The target is the NTP pyrophosphohydrolase MazG-like domain-containing protein.

Target sequence: MDIKNAQKIVDNWINEHGVRYFNELTNMAQLTEEVGEVARIIARRYGEQSEKESDKDKDLGEELADVLFVVLCLANQTGVDLQEAFDKRMDKKTKRDHDRHHNNQKLK

Starting nanobody sequence, numbered sequentially rather than by an antibody scheme: EVQLVESGGGLVQPGRSLTLSCAASGFTIEDYVMGWYRQAPGKQRELVAAISKVLTIYADSVKGRFTISRDNAKNSIYLQMNSLRPEDTALYYCAAQNIRKAEEYWGQGTQVTVSS

This is the structural model for those sequences.
Amino acid sequence: MDIKNAQKIVDNWINEHGVRYFNELTNMAQLTEEVGEVARIIARRYGEQSEKESDKDKDLGEELADVLFVVLCLANQTGVDLQEAFDKRMDKKTKRDHDRHHNNQKLK
Amino acid sequence: EVQLVESGGGLVQPGRSLTLSCAASGFTIEDYVMGWYRQAPGKQRELVAAISKVLTIYADSVKGRFTISRDNAKNSIYLQMNSLRPEDTALYYCAAQNIRKAEEYWGQGTQVTVSS
Repeated sequence: MDIKNAQKIVDNWINEHGVRYFNELTNMAQLTEEVGEVARIIARRYGEQSEKESDKDKDLGEELADVLFVVLCLANQTGVDLQEAFDKRMDKKTKRDHDRHHNNQKLK
Repeated sequence: EVQLVESGGGLVQPGRSLTLSCAASGFTIEDYVMGWYRQAPGKQRELVAAISKVLTIYADSVKGRFTISRDNAKNSIYLQMNSLRPEDTALYYCAAQNIRKAEEYWGQGTQVTVSS
């Protein structure tokens, strides 16, 4: 499954449940909630604090999926093609790293 | 059994203040983006302010004049409206929204009328 298909799946789900995309600011606020939950899980599992009993039923994979779901909602409602944006961004990062390595070897 | 009940609306003069309250029952507001919306006659419903655990958001037209807050212990949100203007006249709705759950709940609204 690619990002384009993931956007379609989310859009179909929204339509099938008879709900609409909420205001863009409302859904942005939802995204920050989901990111906050990921941050809490990461801090408790991999930070200097012990994981408490109250956190044992939280699944990092589920919370990361919730983050992704809301990102896909925002992309759909704002008309962003995330697959295109992601591919373009990764191509720019790869070209920058290649040029740095190539130039350094030439200077040796 | 899910219910949102707004209160605190009324008739006020321009420049005065009002506080709106919204009490929720049948669910915990912590799991939702809570918001105030308003609808003037003949216009579309518009966002006034929203609050989550992390973020508060305001429409540009009310920034600096209105303050949204929440009290988890009372399962309630509030809207402090200062420096009221005639264009703030509207039916004000409390909303609870969670796109992840496909859940949206609305109150019945409380009328705010700002006139001389």

All structures and binding effects described here are computational predictions, not measurements.

## Mutant 1: position 97

What does asparagine in place of the binder's Gln97 do to binding?

It greatly weakens predicted binding, so the starting design remains the baseline. Gln97, in the CDR3 loop, rests against the target's Phe22 and Thr26. Asparagine keeps the amide but is one carbon shorter. Reach may matter, although the mutant has no reliable modelled position in which to check this.

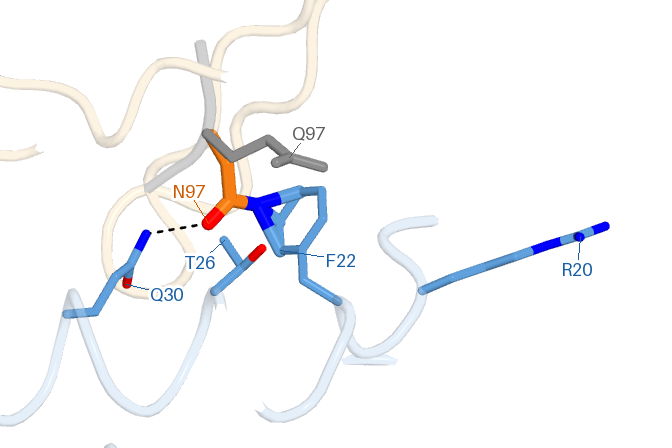
Asparagine in place of Gln97 near target Phe22 and Thr26, with the old side chain gray, the new one orange and target residues blue. Each close-up shows one of several predicted models, with close polar atoms joined by dashes; some don't hold up in repeat predictions, and the text doesn't count them.

## Mutant 2: position 97

Does the binder with isoleucine in place of Gln97 bind more tightly than the baseline?

No; predicted binding is far weaker, and Gln97 stays. The complex is too uncertain to show what becomes of the contacts with target Phe22 and Thr26. A branched hydrocarbon may be a poor substitute for glutamine's flexible, polar side chain.

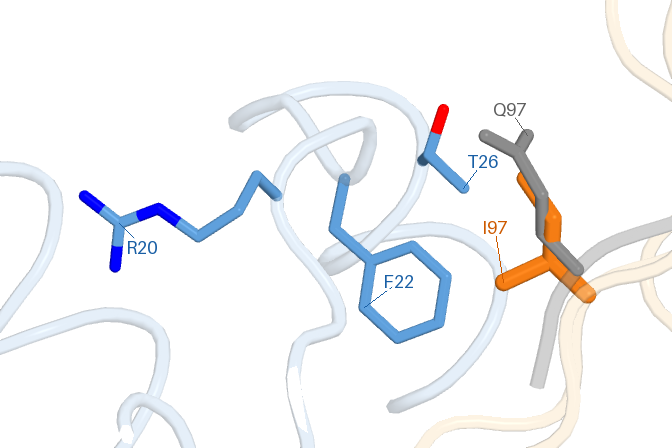
Isoleucine in place of Gln97, with target Arg20, Phe22 and Thr26.

## Mutant 3: position 99

What is the expected effect of phenylalanine in place of the binder's Ile99?

It is expected to diminish binding sharply and is not kept. Ile99, in CDR3, sits against a largely hydrophobic patch formed by target Ile14, Phe22, Asn27 and Phe69. An aromatic ring may be too bulky there, but its placement is unresolved.

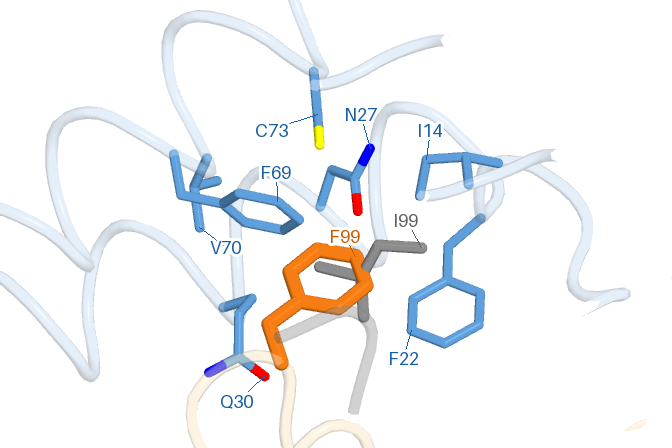
Phenylalanine in place of Ile99, with target Ile14, Phe22, Asn27 and Phe69.

## Mutant 4: position 102

What happens to affinity when the binder carries asparagine in place of Ala102?

Predicted affinity falls steeply, so the baseline stands. This CDR3 alanine touches target Trp13 and Val19. A larger, polar group plausibly suits those nonpolar neighbours less well, though no dependable structure of the mutant complex confirms it.

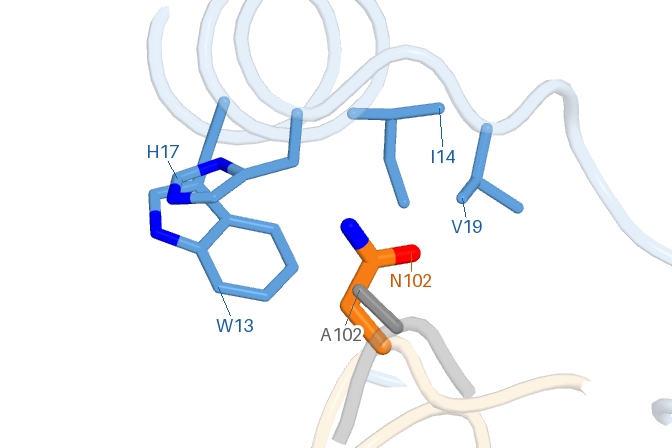
Asparagine in place of Ala102, with target Trp13, His17 and Val19.

## Mutant 5: position 100

Does histidine in place of the binder's Arg100 tighten or loosen the modelled complex?

It loosens it, and the mutation is dropped. Arg100, in CDR3, forms salt bridges with target Glu34 and Asp66 and lies against Phe69. Histidine is shorter, stiffer and mostly neutral. Its contacts cannot be assigned with confidence, so which difference matters is unclear.

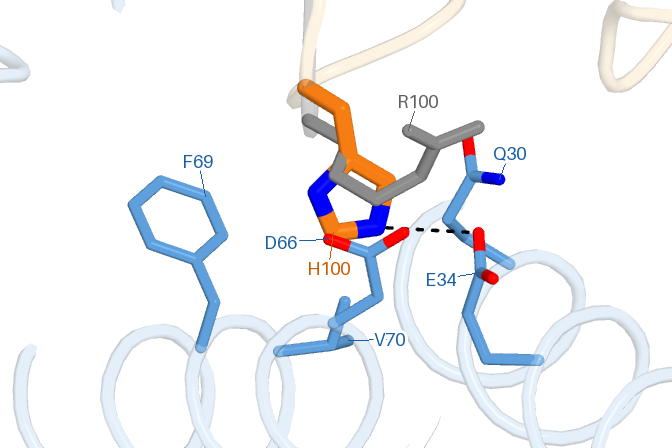
Histidine in place of Arg100, with target Glu34, Asp66 and Phe69.

## Mutant 6: position 99

Does methionine in place of the binder's Ile99 help or hurt?

It hurts predicted binding badly, and Ile99 stays. The model offers no trustworthy arrangement to compare with isoleucine's fit against target Ile14, Phe22 and Phe69. Since methionine and phenylalanine are both hydrophobic and both lose, this patch probably selects for shape as well.

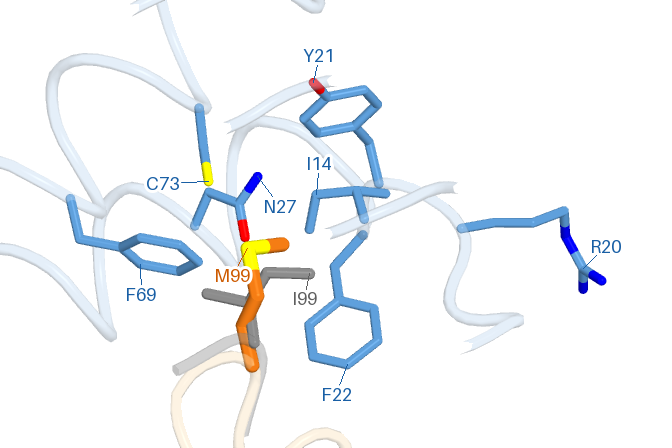
Methionine in place of Ile99, with target Ile14, Phe22, Phe69 and Cys73.

## Mutant 7: position 98

What does serine in place of the binder's Asn98 do to binding?

It weakens predicted binding severely and is discarded. Asn98 only grazes target Phe22 and Gln30, and how the mutant docks is uncertain, so contacts do not explain the loss. The asparagine might help hold CDR3 in shape.

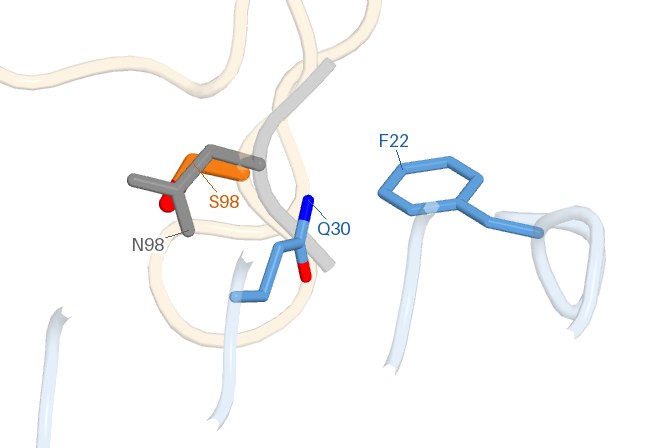
Serine in place of Asn98, with target Phe22 and Gln30.

## Mutant 8: position 100

Does the binder with leucine in place of Arg100 bind more tightly than the baseline?

Yes, it is predicted to bind more tightly, and it becomes the baseline. The salt bridges to target Glu34 and Asp66 disappear, but leucine still touches both residues and Phe69, and adds Gln30 and Val70. Despite the nearby acids, this site seems to reward nonpolar packing more than charge pairing. Histidine may have supplied neither well.

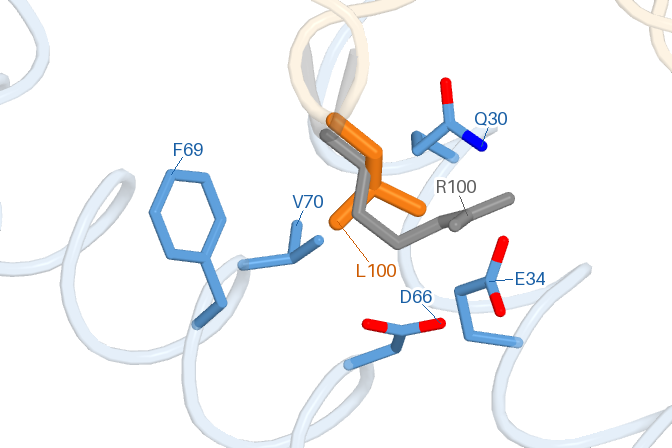
Leucine in place of Arg100, with target Gln30, Glu34, Asp66, Phe69 and Val70.

## Mutant 9: position 100

What is the expected effect of alanine in place of the binder's Leu100?

It is expected to diminish binding, so Leu100 stays. Alanine scarcely reaches target Glu34, Asp66 and Phe69, and loses Gln30 and Val70. Elsewhere, binder Ser52 gains a hydrogen bond to target Glu33, and binder Ile99 meets target Asn27 and Gln30, apparently without making up the loss. Leucine's advantage therefore seems to come from filling space, beyond simply removing arginine.

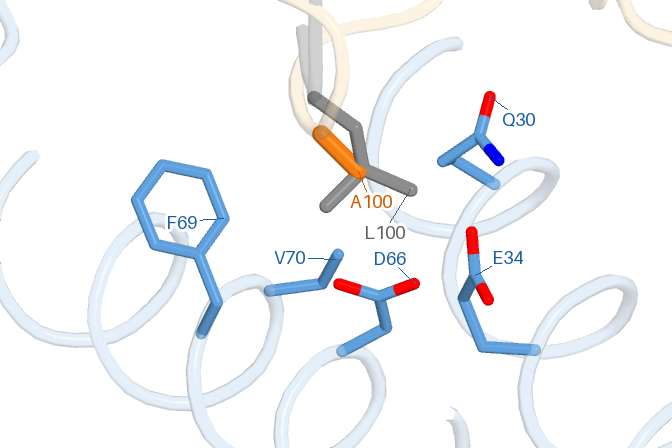
Alanine in place of Leu100, with target Glu34, Asp66, Phe69 and Val70.

## Mutant 10: position 30

What happens to affinity when the binder carries isoleucine in place of Glu30?

Predicted affinity holds about steady, and the baseline is unchanged. Either side chain at this CDR1 position only brushes target Glu33, which may be why losing the charge matters little. A new contact between binder Ala102 and target His17 brings no evident benefit.

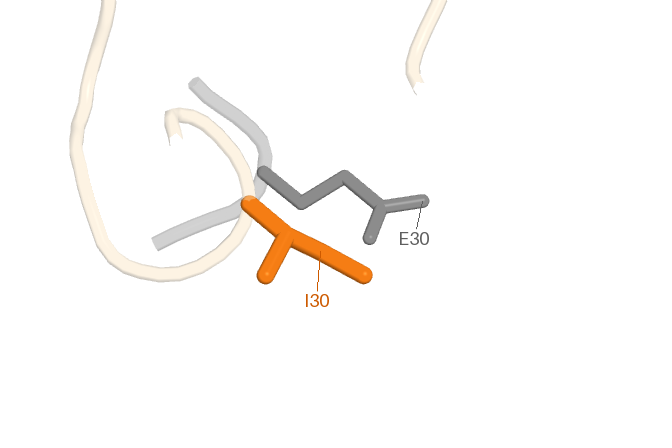
Isoleucine in place of Glu30, with no target residue near enough to draw.

## Mutant 11: position 97

With Leu100 now present, does asparagine in place of the binder's Gln97 tighten or loosen the modelled complex?

It loosens it, and Gln97 is retained. This time asparagine can be located, and it touches target Phe22 and Thr26 as glutamine does. The contact partners thus leave the loss unexplained, especially as binder Ile99 also gains contact with target Gln30. Glutamine's extra length may give a better fit.

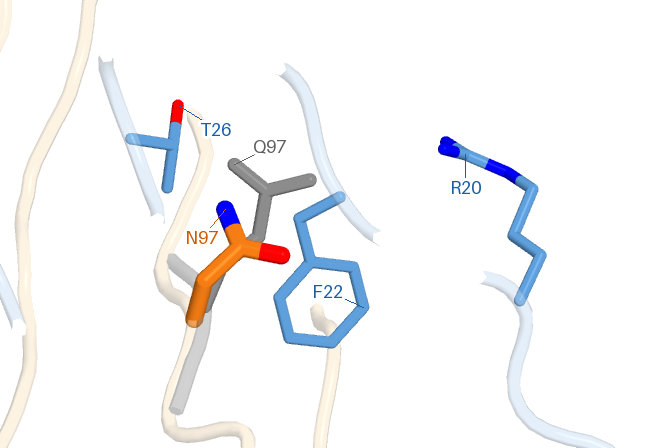
Asparagine in place of Gln97, with target Arg20, Phe22 and Thr26.

## Mutant 12: position 52

Does threonine in place of the binder's Ser52 help or hurt?

Neither; predicted binding is about the same, and serine stays. Ser52, in CDR2, lies against target Glu33, while threonine also reaches target Ala29. There appears to be room for the extra methyl group but little reward for it.

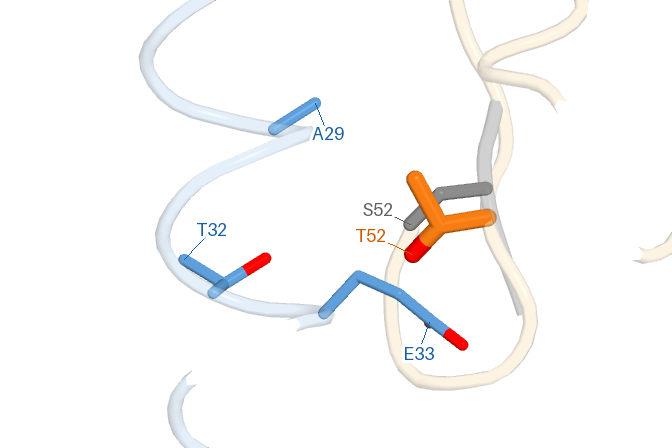
Threonine in place of Ser52, with target Ala29, Thr32 and Glu33.

## Mutant 13: position 53

What does histidine in place of the binder's Lys53 do to binding?

It greatly strengthens predicted binding and joins Leu100 in the baseline. Lys53, in CDR2, forms salt bridges with target Glu33 and Glu37. Histidine gives these up but stays against Glu33, hydrogen bonding to it through both backbone and side chain. Binder Ser52 also settles against target Ala29. Well-aligned hydrogen bonds may be worth more here than salt bridges from a flexible lysine.

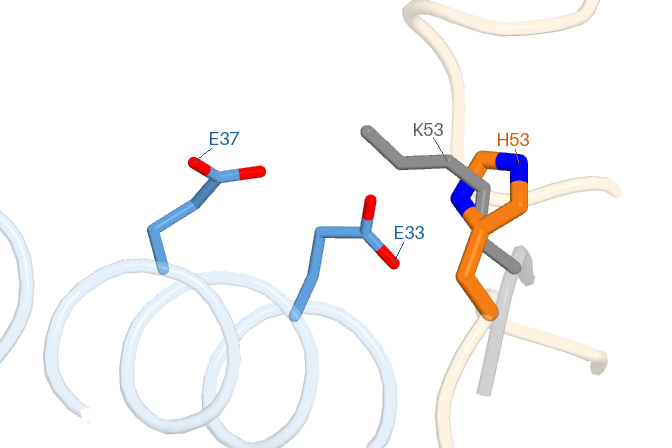
Histidine in place of Lys53, with target Glu33 and Glu37.

## Mutant 14: position 103

Does the binder with leucine in place of Glu103 bind more tightly than the baseline?

No, predicted binding is essentially unchanged, and Glu103 remains. Both residues make only glancing contact with target Phe22. This CDR3 position seems too peripheral for added hydrophobic surface to count.

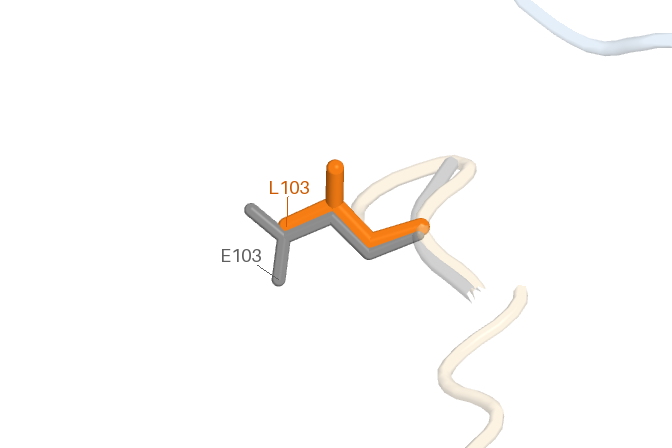
Leucine in place of Glu103, with no target residue close enough to show.

## Mutant 15: position 57

What is the expected effect of leucine in place of the binder's Ile57?

It is expected to enhance binding and is carried into the baseline. Both side chains at this CDR2 position touch target Leu25, Met28 and Ala29, so no new partner explains the gain. Leucine branches farther from the backbone and may follow this nonpolar helix surface more closely.

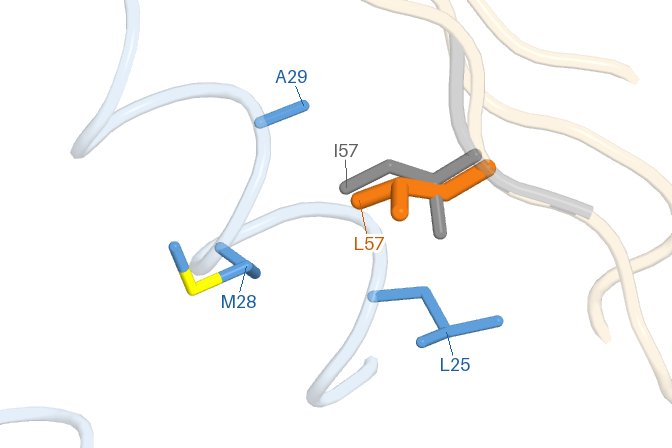
Leucine in place of Ile57, with target Leu25, Met28 and Ala29.

## Mutant 16: position 52

What happens to affinity when the binder carries aspartate in place of Ser52?

Predicted affinity falls sharply, and Ser52 stays. Aspartate preserves serine's contacts with target Ala29 and Glu33 and its hydrogen bond to Thr32, while binder Leu55 gains contact with that alanine. However, it puts a negative charge beside target Glu33. Repulsion is the likely cause, given that neutral threonine is tolerated on an earlier baseline.

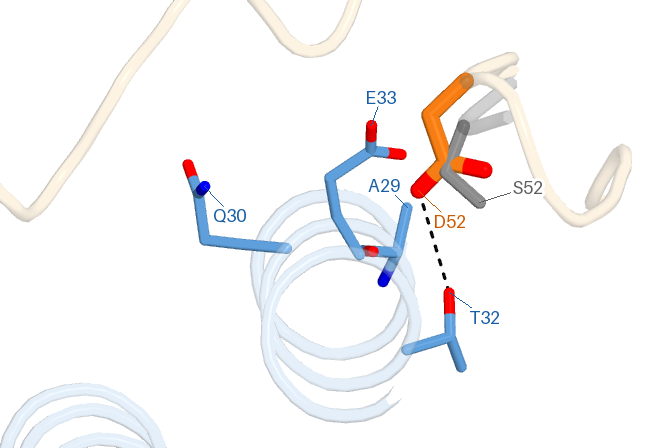
Aspartate in place of Ser52, with target Ala29, Thr32 and Glu33.

## What the predictions favor

The best design combines histidine in place of Lys53, leucine in place of Ile57 and leucine in place of Arg100. It is predicted to bind far better than the start, with a confidently modelled interface.

Final sequence: EVQLVESGGGLVQPGRSLTLSCAASGFTIEDYVMGWYRQAPGKQRELVAAISHVLTLYADSVKGRFTISRDNAKNSIYLQMNSLRPEDTALYYCAAQNILKAEEYWGQGTQVTVSS

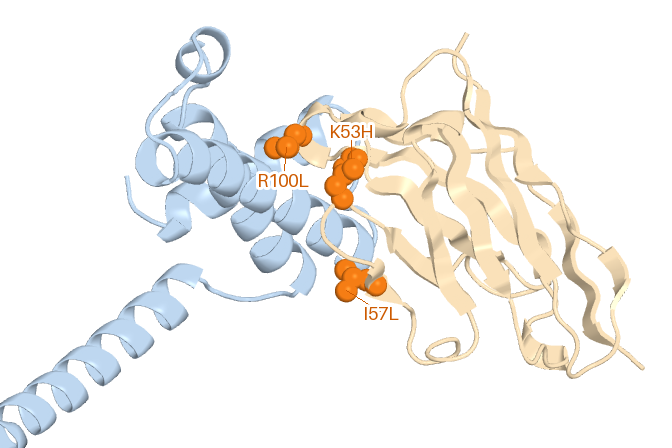
The final complex, with the target pale blue, the binder pale orange and side chains that differ from the start as orange spheres.

In CDR3, the predictions favor closely fitted nonpolar side chains: Ile99 against target Ile14, Phe22 and Phe69, Leu100 reaching target Phe69 and Val70, and a small Ala102 beside target Trp13 and Val19. They also favor keeping the binder's polar Gln97 and Asn98, although the latter makes little direct contact.

In CDR2, they favor His53 hydrogen bonding to target Glu33, a small neutral residue at position 52, and Leu57 against target Leu25, Met28 and Ala29. The modelled interface also includes a hydrogen bond from binder Tyr37 to target Thr26, a salt bridge from binder Glu104 to target Arg20, and packing by binder Val33, Leu47, Val54 and Leu55, none of which these mutants test.

The predictions argue against a negative charge at binder position 52, asparagine or isoleucine at 97, serine at 98, phenylalanine or methionine at 99, alanine or histidine at 100, and asparagine at 102. Although the target presents several acidic residues, at binder positions 53 and 100 a well-fitting neutral side chain is predicted to serve better than a positive one.